The surface that this nanobody came to cover joined β-strands to a neighbouring helix, with hydrophobic side chains between them and basic residues around the rim. It belonged to the small ubiquitin-related modifier 2-like protein of Salvia hispanica.

Target sequence: MADAKIEISFKNQAGEQMYVRVKVSTEIKRLLKSYCIQKHLEYGTVDFYLEGIRVPRIGTIGQAGLKDDDIIDVVAPVFGGGPSNPSC

Starting nanobody: QVQLQESGGGLVQPGGSLRLSCAASGRDSNYNGSGWFRQAPGKGREFVASINWDGGSTDYTDSVKGRFTISRDNAKNTMYLQMNNLKPEDTATYYCARFYLYPDEDWILIADHWGQGTQVTVSS

The predicted pose of the binder on its target:
């Protein structure tokens, strides 16, 4: 199957975006875990949505229907009131 | 923390050429690759080209293959993007970026550190 790559981004609750370039044959779990590793988040505590629908965690990027320029919304645990400085 | 400074942008006619430079200073050990992204008005950032530091492997978005060449000069800690046969569709702010390439078989690229950008305008 083709080794096509797509560019997607993750957008967190603060509106920060992280750009990702990945093969459509990549397992989506690997992609989601890589985001969590990069952001120092625990994978099991993070939710991922595409246009309000939960992103599947099984299968490939292509099988999940992710397309070029898609934005995955990231919902991670926040403390009440949260830190005023997001780098804390 | 690494600081990135882009240069080389400008106004150019269709068919022309420009070479963008990205000079890096400071600590650079948190990344294993570098690349270029661009953003046209009203659009999201688009991947243009990447070069990893480990093997010098390059990658390009389809619309620039054959026209753009990414390279780096380790002695000067500088990355370049040679842009030939420029088209109006290449008009954008160009950002150099540092990224971390995940070394599994799929090479997931994550870009989260950027320069301030340099404007490239291609107009007749």

All structures and outcomes were computed, not measured in a laboratory. Residues were numbered sequentially, not by an antibody scheme. Each candidate was made from the best design so far, the parent sequence, and replaced it only if predicted to bind better. The starting nanobody could not be placed reliably on the target.

Against the parent sequence, L109Y+I110N in the third binding loop, CDR3, was predicted to make a poorer binder. Both aliphatic side chains became more polar, perhaps sacrificing useful hydrophobic surface, but there was no dependable pose to confirm this.

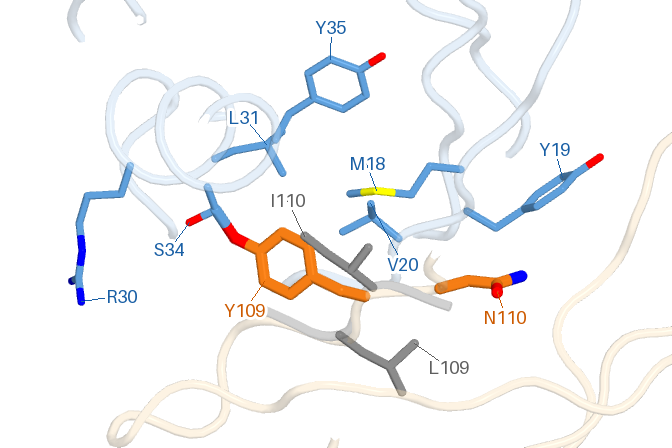
L109Y+I110N with target M18, Y19, V20 and S34, showing old side chains in gray, new ones in orange and target residues in blue. Only one of the repeated predictions is pictured each time, with dashes for its possible hydrogen bonds; only those that persist from model to model count as bonds in the text.

For D104S+D106T, the prediction was essentially no difference. Two CDR3 carboxylates became small hydroxyl-bearing side chains, and the binder's placement remained uncertain.

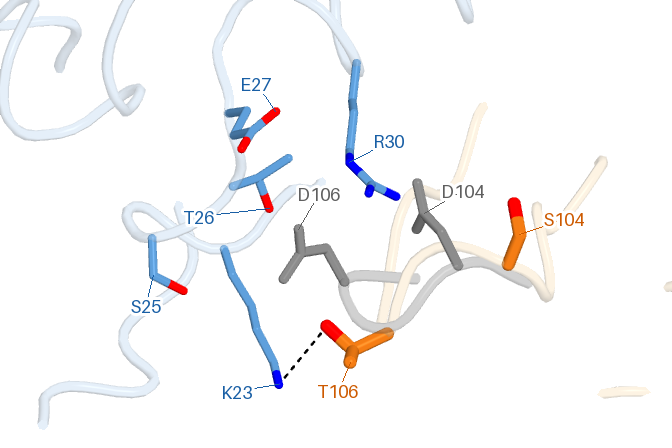
D104S+D106T with target K23, S25, T26 and R30.

Applied to CDR2, D59Y was predicted to be detrimental to binding. An aromatic ring replaced a short acid, so either lost charge or added bulk could have been responsible; no reliable contacts distinguished them.

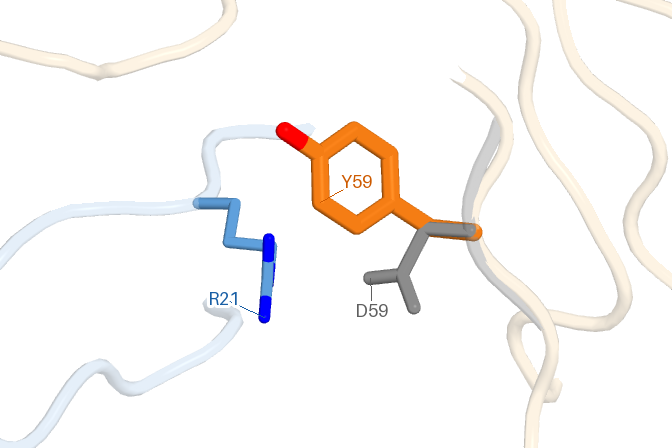
D59Y with target R21, the old binder laid onto the new pose.

With D106L, engagement of the target was expected to be preserved. Making this acidic CDR3 position hydrophobic left the pose unresolved.

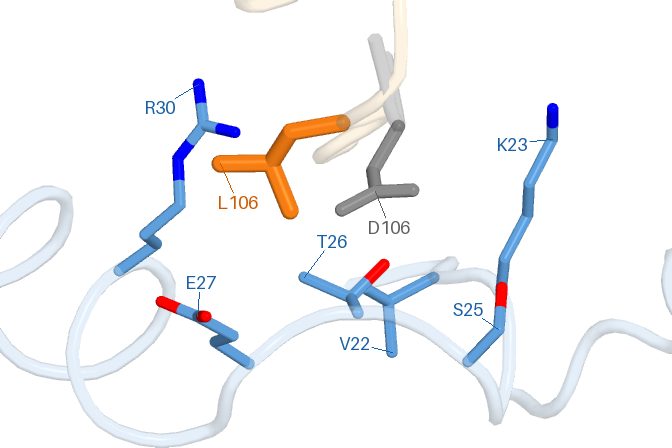
D106L with target K23, S25, T26 and R30.

Relative to the parent sequence, Y100F+Y102F scarcely altered the predicted association. A pose did emerge, with these CDR3 rings, now lacking their hydroxyls, against the target helix: F100 on target Q38 and F102 on target S34. Without a gain, however, the candidate was set aside.

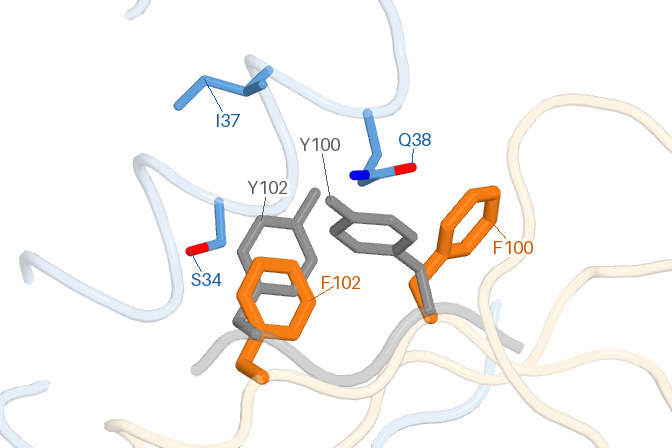
Y100F+Y102F with target S34, I37 and Q38.

D106N+L109F was predicted to leave binding about unchanged. Binder N106 rested on target K23, while F109 lay between strand and helix against target M18, V20, L31, S34 and Y35. This largely hydrophobic patch was a plausible home for a phenyl ring, yet the pair brought no net advantage.

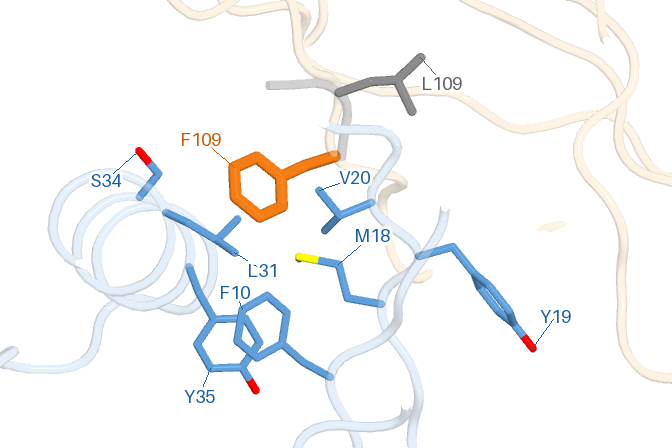
L109F with target M18, V20, L31, S34 and Y35.

For D59I+I108E, the computed verdict was worse binding. The pair removed an acid from CDR2 and put one in place of a hydrophobic CDR3 residue. The pose was uncertain, and the two effects could not be separated.

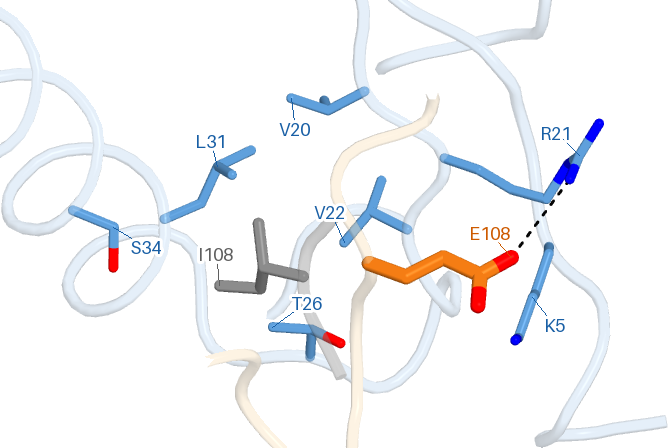
I108E with target V20, V22, T26 and L31.

On its own, L109I was predicted to be neutral for binding. Binder I109 lay against target R21, and their backbones formed a hydrogen bond, as neighbouring β-strands do. F109 had occupied a different site, suggesting that the loop's alignment was not yet settled.

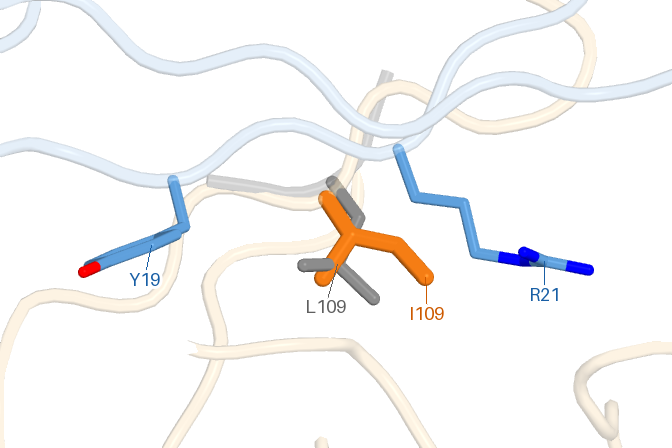
L109I with target Y19 and R21.

A binder carrying Y102L was expected to engage the target about as well as before. Exchanging the CDR3 phenol for a smaller aliphatic group gave no trustworthy pose to interpret.

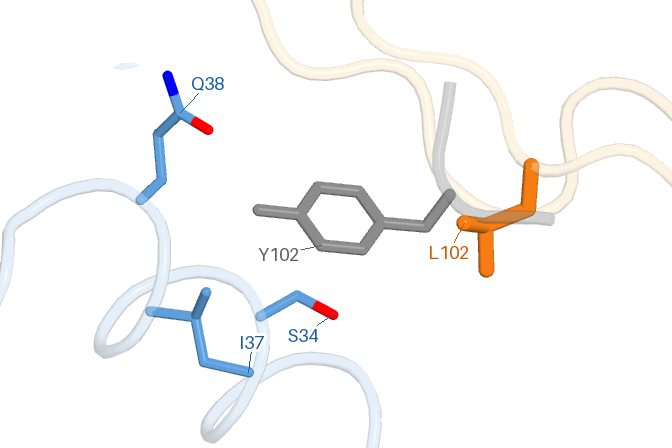
Y102L with target S34, I37 and Q38.

Y102L+E105D did not appreciably change the modelled association. Shortening the acid at binder position 105 added nothing evident to the leucine mutation, and placement stayed uncertain. The starting design was still the parent sequence.

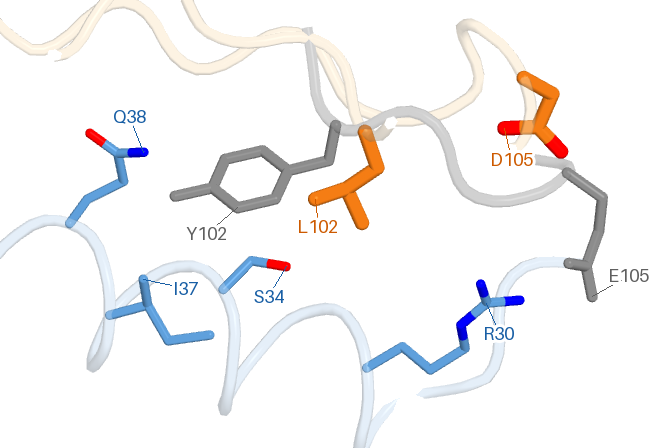
Y102L+E105D with target R30, S34, I37 and Q38.

Against that sequence, E105G+W107P was predicted to make a better binder, and it was carried forward. The complex now had a defined pose, although G105 only grazed target R30 and P107 hardly reached target V22. Such slight contacts did not explain the gain. Glycine permits unusual backbone angles and proline restricts them, so together they may have shaped a turn that presented the rest of CDR3.

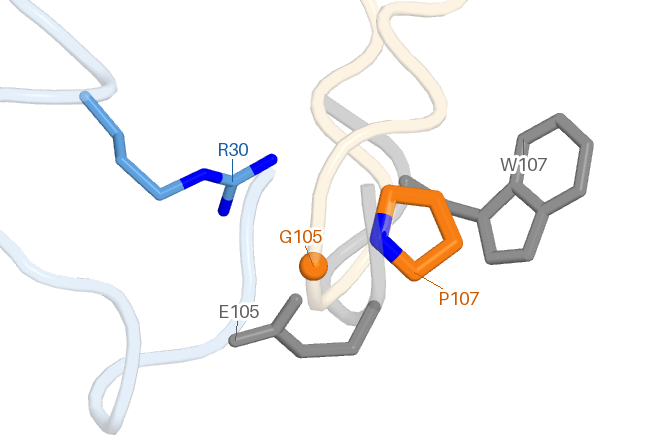
E105G+W107P with target R30.

For P107V, the prediction was worse binding. Where proline had brushed target V22, valine also skimmed V20, R21, T26 and S34, without packing firmly. Binder D104 traded a backbone hydrogen bond to target R30 for a salt bridge, and binder D106 gained contacts with target K23 and T26. However, framework F37 left target Y19, and binder Y102 lost its hydrogen bond to target Q38. These scattered changes supported a role in loop shape for the proline, which was retained.

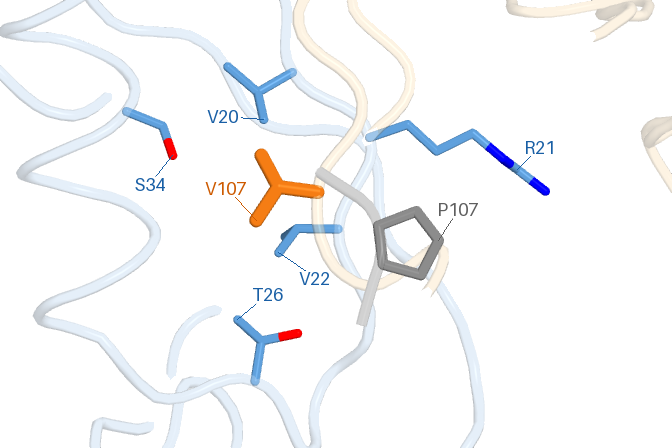
P107V with target V20, R21, V22, T26 and S34.

Applied to this binder, N52S+I110L was predicted to be highly beneficial, and the candidate became the parent sequence. Position 52 in CDR2 made no persistent target contact before or after. Binder I110 had packed between strand and helix on target M18, V20 and S34; leucine kept these partners and also reached Q38, while binder L109 gained packing on target Y19. Leucine, which branches farther from the backbone, may have fitted this groove better, although a contribution from N52S could not be excluded.

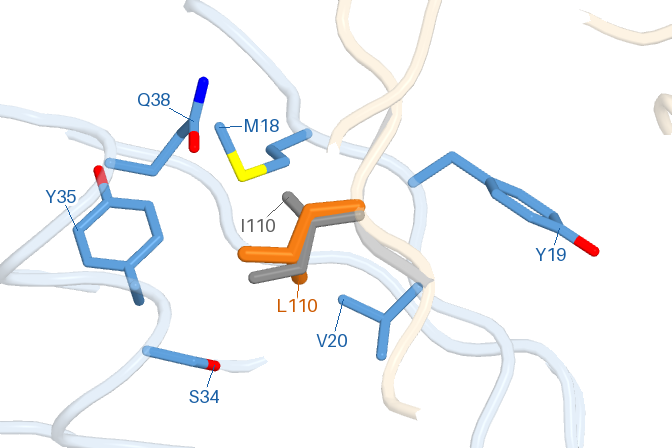
I110L with target M18, Y19, V20, S34 and Q38.

With Y102I+D112G, engagement was expected to be severely impaired. Binder Y102 had lain on target S34 and I37 and hydrogen-bonded to Q38, whereas isoleucine kept only S34. Binder D112 had touched target M18 and formed a salt bridge with K39, and glycine did neither. Binder L109 and A111 also lost their packing on target Y19. New hydrogen bonds from binder R45 to target Y19 and from binder D106 to target S25 apparently could not compensate, and the pair was discarded.

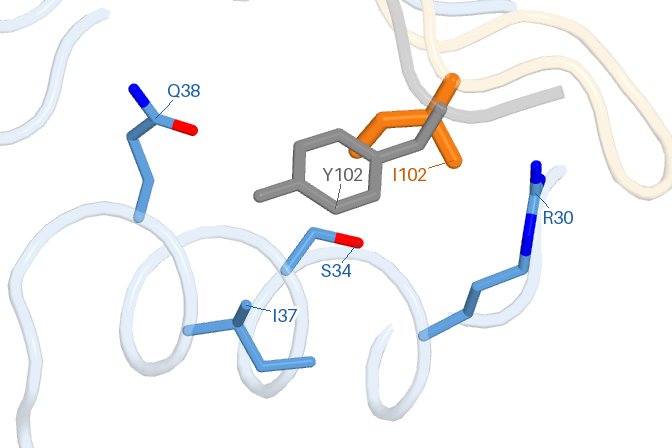
Y102I with target R30, S34, I37 and Q38.

Relative to the parent sequence, L109R+L110I greatly weakened the predicted association. Binder R109 kept the backbone hydrogen bond to target R21, but lost leucine's packing on target Y19 and R21 and brought a positive charge near target K5. Binder I110 touched the same residues as L110, while binder I108 lost target L31 and binder A111 lost its packing on target Y19. Charge repulsion and looser packing were likely causes, though the reversion at 110 may have shared in the loss. Neither mutation was kept.

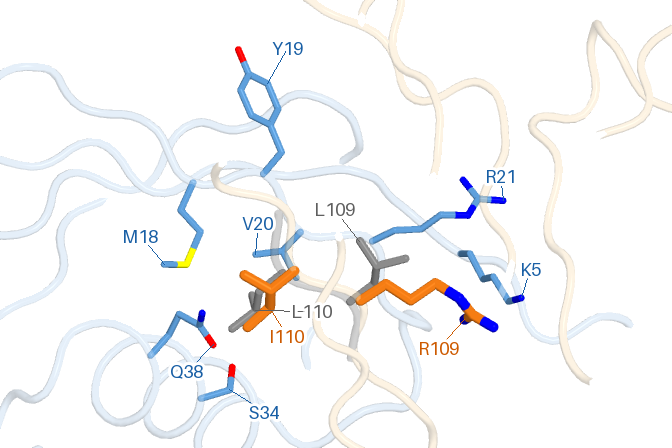
L109R+L110I with target K5, M18, Y19, V20 and R21.

Y100I was predicted to make a better binder than the parent sequence, and it was adopted. Like tyrosine, isoleucine rested on target Q38, so the differences lay elsewhere. That glutamine gained a backbone hydrogen bond from binder L110 and a hydrogen bond with binder D112. Binder D106 also gained one to target S25, although binder Y102 lost its packing on target I37. The smaller side chain may have let the loop settle more closely around the glutamine.

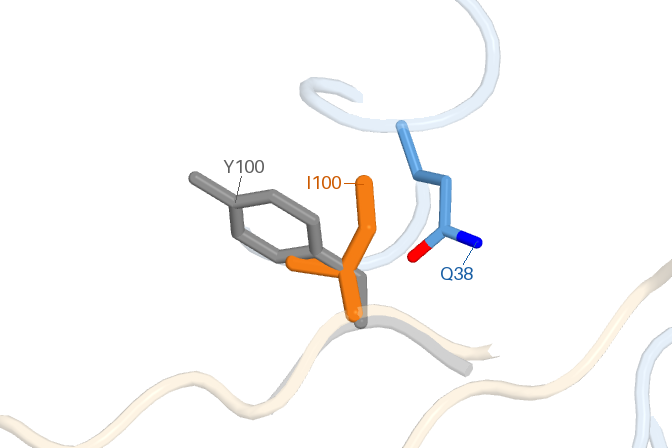
Y100I with target Q38.

The best design overall thus carried N52S+Y100I+E105G+W107P+I110L. It had a confidently modelled interface and was predicted to bind far better than the start.

Final nanobody: QVQLQESGGGLVQPGGSLRLSCAASGRDSNYNGSGWFRQAPGKGREFVASISWDGGSTDYTDSVKGRFTISRDNAKNTMYLQMNNLKPEDTATYYCARFILYPDGDPILLADHWGQGTQVTVSS

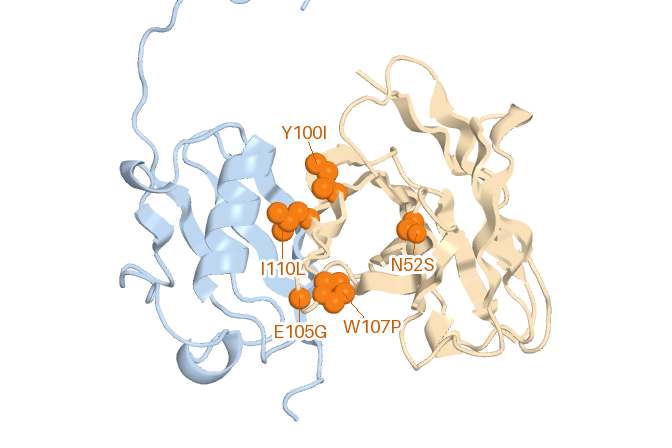
The final complex, with the target in pale blue, the binder in pale orange and the side chains that differ from the start as orange spheres.

For this target, the predictions favored a CDR3 that paired with the exposed strand and filled the groove beside the helix. Binder L109 and A111 formed backbone hydrogen bonds with target R21 and Y19, respectively, and framework F37 and W114 also packed on that tyrosine. Aliphatic side chains suited the groove, with binder I108 against target V22, T26, R30 and L31, and binder L110 against target M18, V20, S34 and Q38. Along the helix, the preferred binder had isoleucine at 100, with Y102 and D112 supplying hydrogen bonds to target Q38.

At the basic rim, binder D59 formed salt bridges with target K5 and R21, and both candidates that replaced it fared worse. Binder D106 paired with target K23, though it had tolerated replacement in the starting design. The predictions also favored glycine at binder position 105 together with proline at 107, probably for loop shape. They disfavored valine at 107 and, on the evidence of paired mutations, charged or more polar side chains at 108 to 110 and the loss of the hydrogen-bonding groups at 102 and 112.